Side-chain swaps in a nanobody against a helix-hairpin-helix protein

The target is a helix-hairpin-helix domain-containing protein from a Gammaproteobacteria bacterium.

Target sequence: MKLISQSAVLATFLFSATLNASPVNINTASASDIAKSLSGIGMSKAQQVVKYRQKNGNFQNAADIVLVKGIGSSTYEKNKADILIK

Starting nanobody, numbered sequentially along the chain: QVQLVESGGGVVQPGRSLRLSCAASGSNSDLLLIGWYRQAPGKQRELVASIIVEYDSKNYADSVKGRFTISRDNSKNTMYLQMNSLKPEDTAVYYCYAASRDRAGYSDNDDYLYWGQGTQVTVSS

Structure prediction before any mutation:
Amino acid sequence: MKLISQSAVLATFLFSATLNASPVNINTASASDIAKSLSGIGMSKAQQVVKYRQKNGNFQNAADIVLVKGIGSSTYEKNKADILIK
Amino acid sequence: QVQLVESGGGVVQPGRSLRLSCAASGSNSDLLLIGWYRQAPGKQRELVASIIVEYDSKNYADSVKGRFTISRDNSKNTMYLQMNSLKPEDTAVYYCYAASRDRAGYSDNDDYLYWGQGTQVTVSS
Repeated sequence: MKLISQSAVLATFLFSATLNASPVNINTASASDIAKSLSGIGMSKAQQVVKYRQKNGNFQNAADIVLVKGIGSSTYEKNKADILIK
Repeated sequence: QVQLVESGGGVVQPGRSLRLSCAASGSNSDLLLIGWYRQAPGKQRELVASIIVEYDSKNYADSVKGRFTISRDNSKNTMYLQMNSLKPEDTAVYYCYAASRDRAGYSDNDDYLYWGQGTQVTVSS
């Protein structure tokens, strides 16, 4: 698990493993970018994220994404390292 | 129906500690997210800390990381905020809040959010 950090090689970062989660700022990103970046969040759910922040203001906590219609605790836990607010 | 009552606020000197409690009554098995916000005079409420109940996932504002600890005692339906190394900028009314699982997916407004009445924390010499 720590092989890359112990190599003392270039600070070149590898892509996220396998399946479709990558960091995204849920306060600024488009619904399309959110859907591409977060696992288990398709376009419909990503549009609900954008709708939520437009109505309620920017997320102050990544965990508040669970307040968005259609997004629950397990989806948050799967993506939590990739859900940025700034 | 969740009712939240905060306690533990007070006046303390910088560097000291306080522990806030939030007692919940009502349908506690339906909670999705619980946590603390604070509001200083003339400022908007800001997040302090939260827990996603199902996974016990704890989240903190950058301004309090390493100083504050959120925790729960499920047997007492009580949430705690341990506040160490308090600073004057921590002066605020602290509110506990909860979001109900029952309404998170269906409500278009804040009907699923419950707030306590707040407890004052004042950090001054």

All structures and binding outcomes here are computer predictions, not measurements.

The first trial is Ser107Val, at a CDR3 serine with no steady hold on the target. Following this swap, the target is predicted to be bound about as well as by the starting nanobody. The valine only grazes target Lys55, and binder Asp108 loses its backbone hydrogen bond to that lysine. Only improvements are carried forward, so the starting design stays the parent.

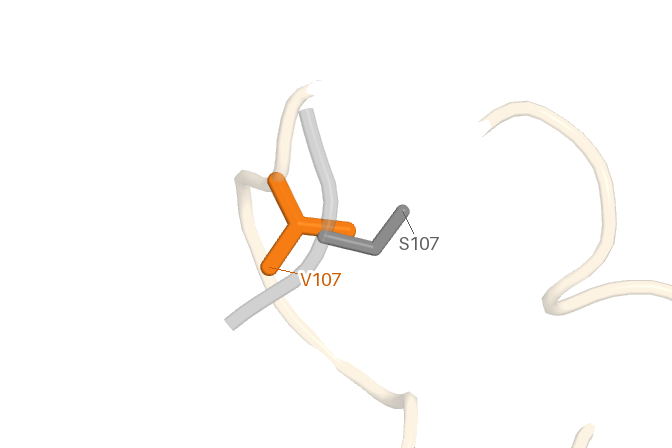
Ser107Val, with the old side chain gray and the new one orange; target residues, blue in these close-ups, are too distant to be drawn here. Only one of the repeated predictions is pictured each time, with dashes for its possible hydrogen bonds; the description keeps to bonds found in a majority of the models.

Asp111Pro replaces another CDR3 residue that makes no lasting target contact. With the proline in place, predicted binding rises, and this becomes the parent. Pro111 packs against target Leu67, although binder Asp108 again loses its bond to target Lys55. A nonpolar ring probably suits that leucine better than a carboxylate, and it may also stiffen the loop.

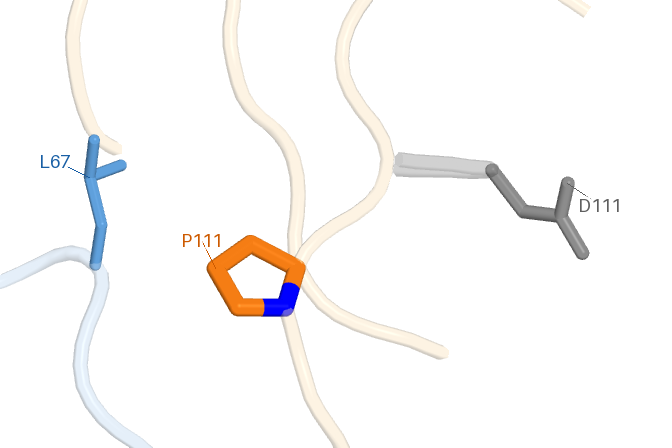
Asp111Pro beside target Leu67.

Ser57Lys changes a CDR2 serine that hydrogen bonds to target Glu77. The variant is expected to lose a great deal of affinity. No reliable bound arrangement emerges. Pairing a lysine with a glutamate looks attractive on paper, but the long side chain may not fit where a small hydroxyl does.

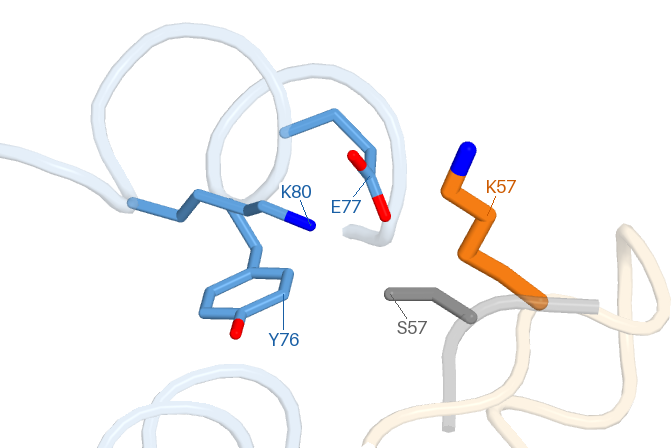
Ser57Lys with target Tyr76, Glu77 and Lys80.

Leu33Lys acts on CDR1, where the leucine rests against target Val66 and Leu67. Following this swap, the target is predicted to be bound far more weakly than by the parent. The model cannot place the nanobody with confidence, plausibly because a charge now sits against a greasy patch.

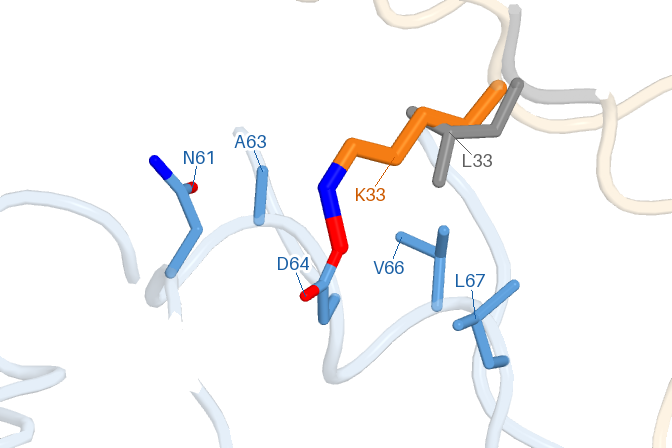
Leu33Lys near target Ala63, Asp64, Val66 and Leu67.

Ser107Val is next tried on the Pro111 parent, where the serine still has no steady partner. With the valine in place, computed binding rises, and the swap is kept. Val107 packs on target Gly70 and Ile71 and makes a backbone-to-backbone hydrogen bond with Gly70. The same swap was neutral before, so the proline presumably positions the loop where a valine can reach this surface.

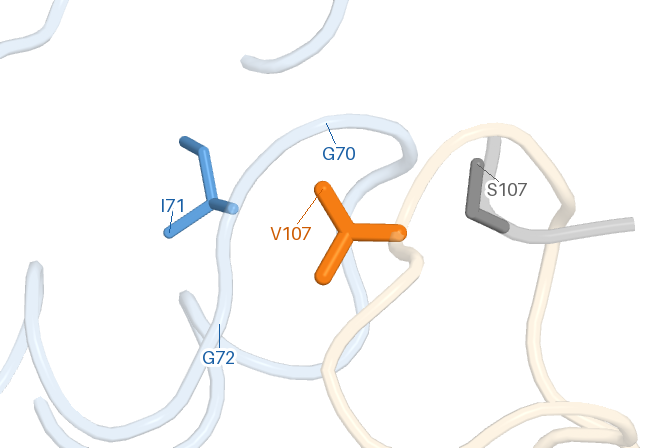
Ser107Val with target Gly70, Ile71 and Gly72.

Ser57Ile returns to the serine bonded to target Glu77. This variant is predicted to lose affinity. Isoleucine packs against the glutamate but cannot hydrogen bond to it, which is the likely cost. Contacts also shift elsewhere: binder Tyr37 gains packing on target Gln60, while binder Arg45 and Leu47 lose their backbone hydrogen bonds to it.

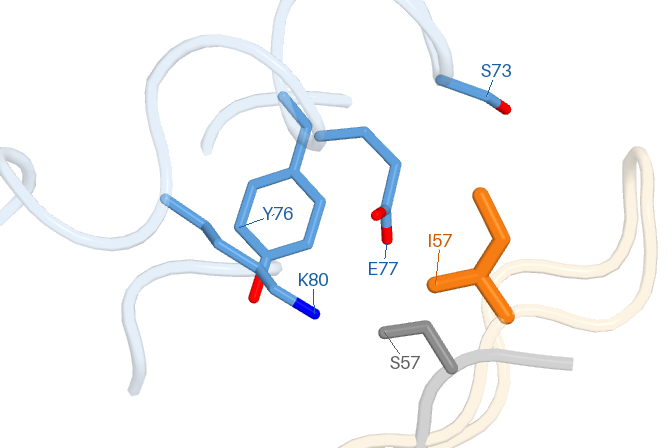
Ser57Ile among target Ser73, Tyr76, Glu77 and Lys80.

Leu32Val shortens a CDR1 side chain that leans on target Val66. Following this swap, modelled binding is much worse than the parent's. The valine merely brushes target Leu67, and binder Arg101 loses its hydrogen bond to the backbone of target Val68. Both residues are hydrophobic, so leucine's reach and shape seem to be what counts.

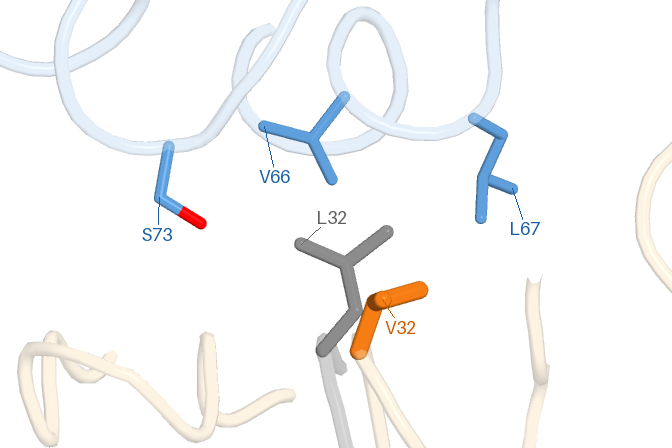
Leu32Val with target Val66, Leu67 and Ser73.

Pro111Leu replaces the proline lying against target Leu67. With leucine in place, predicted binding falls. It still packs on Leu67, and binder Arg101 gains a bond to that residue's backbone, but binder Val107 loses both its packing and its hydrogen bond with target Gly70. That supports the idea that proline shapes the loop as well as supplying a nonpolar surface.

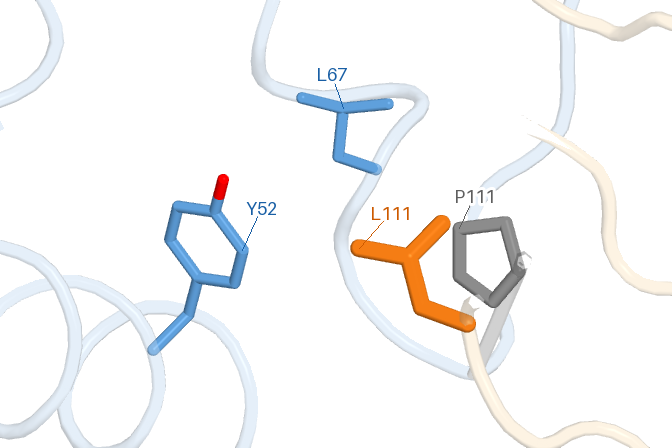
Pro111Leu near target Tyr52 and Leu67.

Asp110Val alters a CDR3 aspartate that only just reaches target Lys69. The variant is expected to lose much of its affinity. The valine finds no steady partner, binder Arg101 and Val107 lose their bonds to the backbone of target Val68 and Gly70, and binder Asp62 loses its salt bridge to target Lys86. The aspartate's own faint contact does not explain so large a drop; it may help organize the loop.

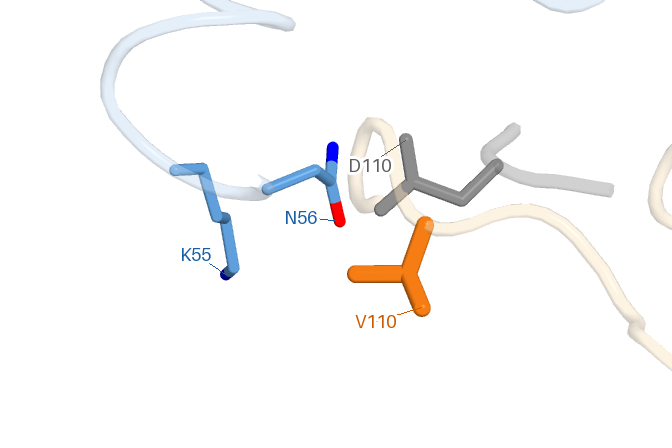
Asp110Val with target Lys55 and Asn56.

Tyr55Leu removes a CDR2 ring that lies across target Ser73, Ser74 and Glu77. Following this swap, the target is predicted to be bound far less well. Of those residues, leucine reaches only Ser73. Binder Leu32 and Val107 come away from target Val66 and Gly70, and a new salt bridge from binder Asp110 to target Lys55 does not compensate. The broad ring probably covers this helix as a smaller side chain cannot.

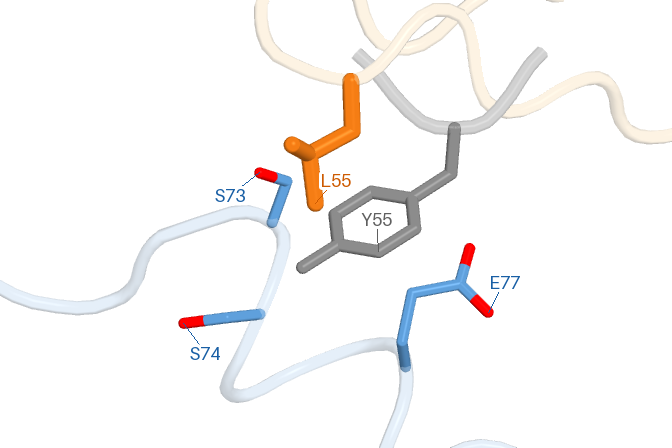
Tyr55Leu against target Ser73, Ser74 and Glu77.

Arg101Met changes a CDR3 arginine that hydrogen bonds to the backbone of target Val66, Val68 and Ile71. With methionine in place, computed binding falls sharply. It makes no steady contact, and binder Val107 lets go of target Gly70, although binder Asp110 pairs with target Lys55. Methionine is long and flexible too, but has no donors for the backbone carbonyls that arginine presumably engages.

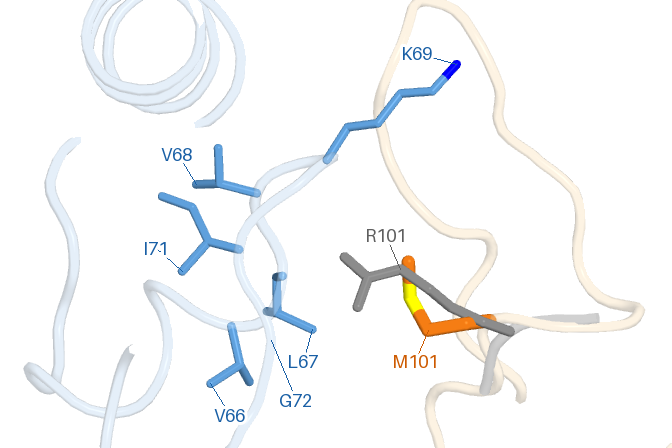
Arg101Met beside the target stretch from Val66 to Gly72.

Tyr55Lys revisits the tyrosine covering target Ser73, Ser74 and Glu77. This variant is predicted to lose affinity. Like leucine, lysine keeps only Ser73 of that set, and it forms no salt bridge with Glu77. Binder Leu32 slips off target Val66, and binder Arg101 loses its bonds to target Val66 and Val68. The missing ring is again the likely cause.

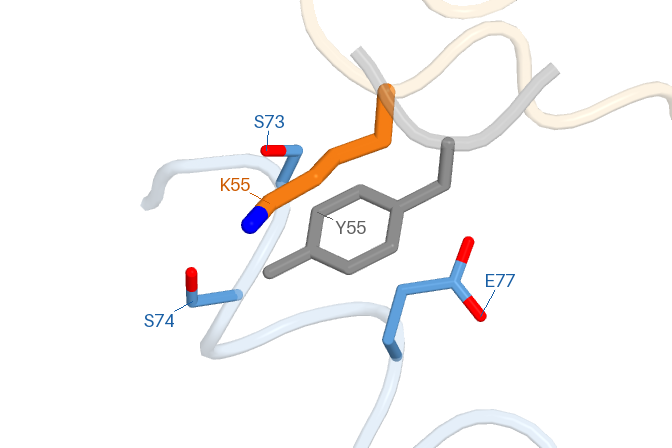
Tyr55Lys against target Ser73, Ser74 and Glu77.

Leu33Arg replaces the leucine packed on target Val66 and Leu67. Following this swap, predicted binding is far poorer than the parent's. As with lysine, the model finds no convincing complex. Target Asp64 is nearby, but apparently cannot offset a bulky, charged group in this nonpolar spot.

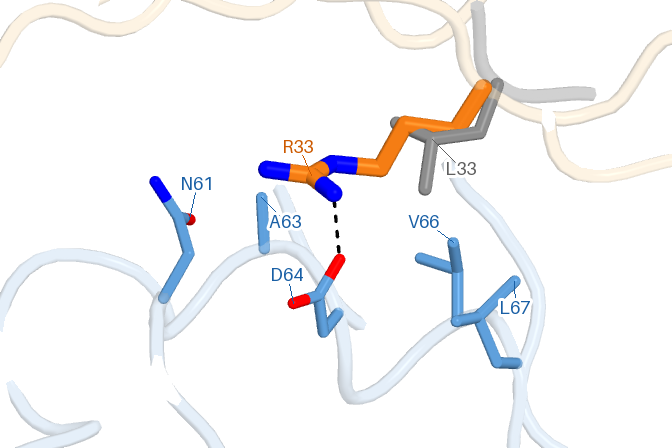
Leu33Arg near target Ala63, Asp64, Val66 and Leu67.

Asp108Trp enlarges a CDR3 residue that lightly touches target Lys69. With tryptophan in place, modelled binding falls. The ring packs on target Gly70 and no other contact is lost, so the contacts alone do not account for the result. Giving up a negative charge near the lysine may be the cost.

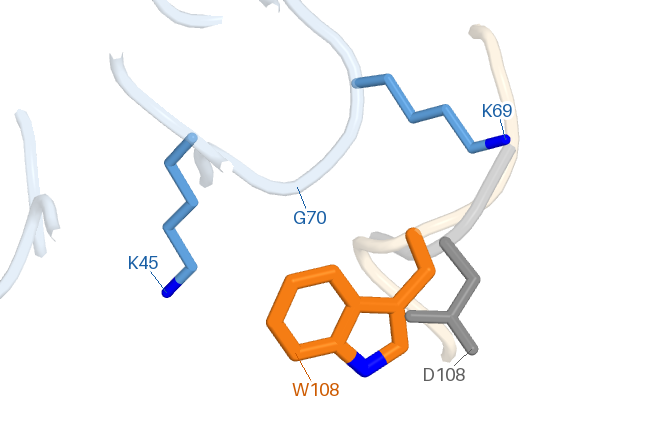
Asp108Trp with target Lys45, Lys69 and Gly70.

Arg101Leu swaps out the arginine bonded to the backbone of target Val66, Val68 and Ile71. The variant is expected to suffer a large loss of affinity. Leucine has no lasting contact, and binder Val107 again parts from target Gly70. Together with methionine, this suggests that nonpolar bulk cannot stand in for those hydrogen bonds.

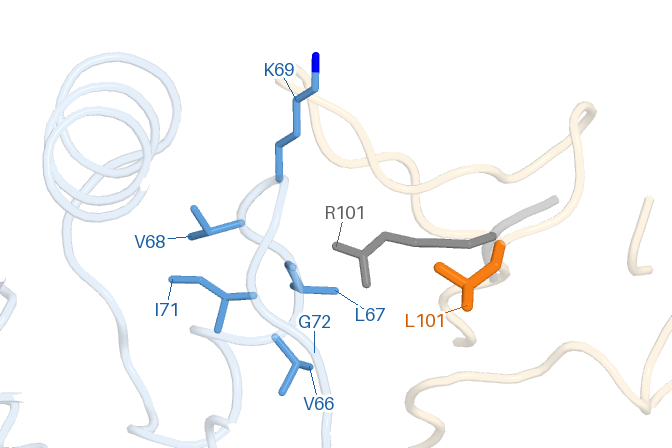
Arg101Leu beside the target stretch from Val66 to Gly72.

Ala99Ile extends a CDR3 alanine that scarcely reaches target Leu67. Following this swap, the target is predicted to be bound better, and the variant becomes the parent. Ile99 packs on target Asp64, Val66 and Leu67, probably filling space the alanine left empty. Binder Leu33 moves from target Leu67 to Ala63, binder Tyr37 packs on target Gln60 as binder Leu47 loses its bond there, and binder Ser50 gains a hydrogen bond to target Asn61.

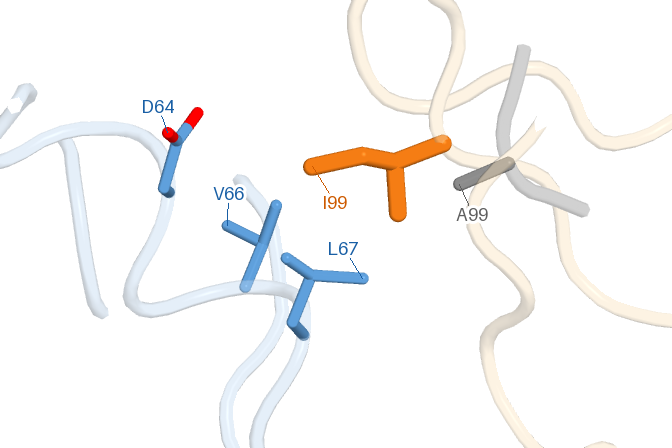
Ala99Ile with target Asp64, Val66 and Leu67.

Ile52Arg changes a CDR2 isoleucine that sits against target Ala63 and Tyr76. With arginine in place, predicted binding drops steeply. No trustworthy pose is found, and the likeliest reading is that this nonpolar site between helices has no room for a long, charged side chain.

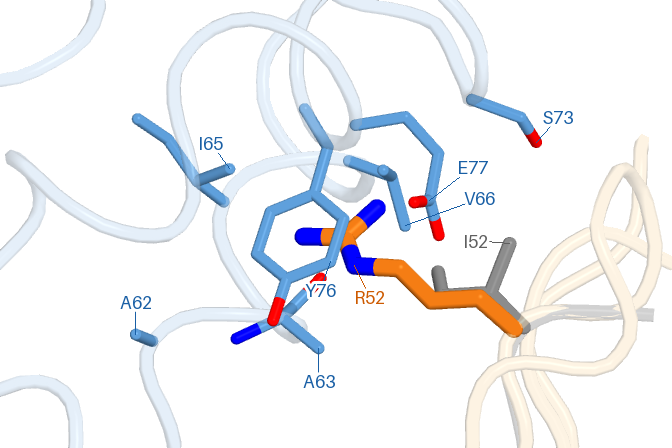
Ile52Arg, laid onto the parent's pose, with target Ala63, Val66, Tyr76 and Glu77 among the residues drawn.

Ser57Phe replaces the serine, which in this parent hydrogen bonds to both Glu77 and Lys80 of the target. The variant is predicted to lose affinity heavily, and its placement on the target is uncertain. Lysine, isoleucine and phenylalanine are all larger than serine and lack its hydroxyl, so size, hydrogen bonding or both may be responsible.

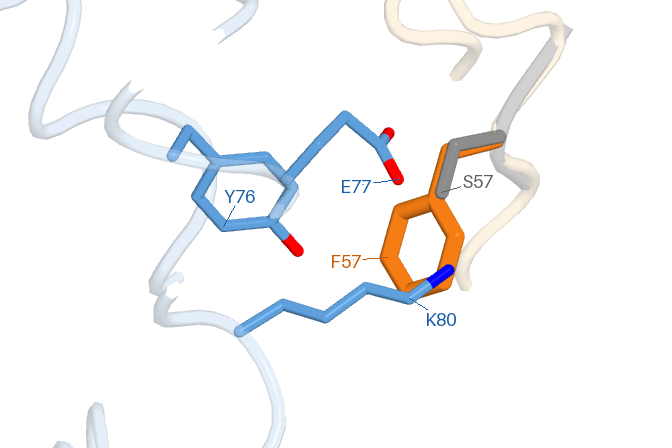
Ser57Phe, laid onto the parent's pose, with target Tyr76, Glu77 and Lys80.

Leu33His alters the leucine that now packs on target Ala63. Following this swap, the target is expected to be bound far worse than by the parent. Once more, no dependable complex is modelled. Histidine is mostly uncharged at neutral pH, so the trouble at this position probably extends beyond charge to polarity or shape.

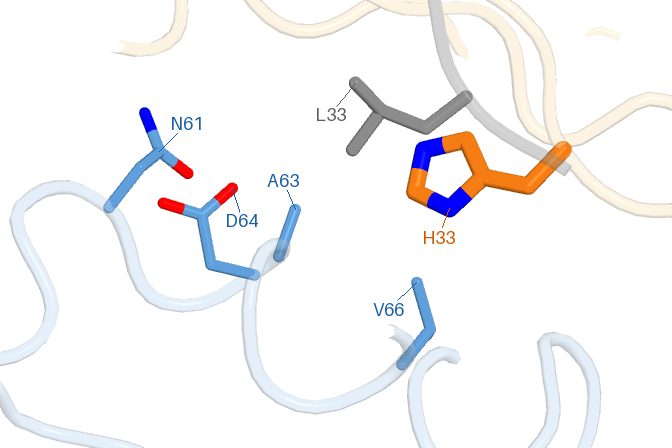
Leu33His near target Asn61, Ala63, Asp64 and Val66.

The best design overall is Ala99Ile + Ser107Val + Asp111Pro. It is predicted to bind far better than the starting nanobody, with a confidently modelled interface.

Final sequence: QVQLVESGGGVVQPGRSLRLSCAASGSNSDLLLIGWYRQAPGKQRELVASIIVEYDSKNYADSVKGRFTISRDNSKNTMYLQMNSLKPEDTAVYYCYAISRDRAGYVDNDPYLYWGQGTQVTVSS

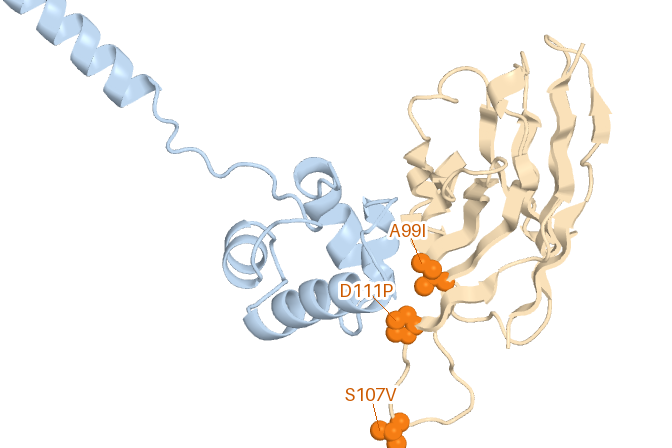
The final complex, with the target pale blue, the binder pale orange and the side chains that differ from the start as orange spheres.

For this target, the predictions favor nonpolar side chains over its Ala63, Val66 and Leu67 patch: leucines at binder positions 32 and 33, isoleucines at 52 and 99, and proline at 111. Along the target helix from Ser73 to Lys80, they favor a broad ring at binder Tyr55 and a small hydroxyl at Ser57. In the final model, binder Tyr37, Ser50 and Tyr97 add hydrogen bonds around target Asn61 and Asp64, though none of them was varied.

Near the target's Lys69 loop, the predictions favor keeping binder Asp108 and Asp110, which both end up in salt bridges with that lysine. Binder Arg101 and, alongside Pro111, Val107 were also favored when tested, but neither is among the final model's steady contacts, so their roles there are less certain. The swaps to avoid put charged or polar groups on the nonpolar patch, shorten Leu32, enlarge Ser57, remove the Tyr55 ring, or trade the charges at 101, 108 and 110 for hydrophobic bulk.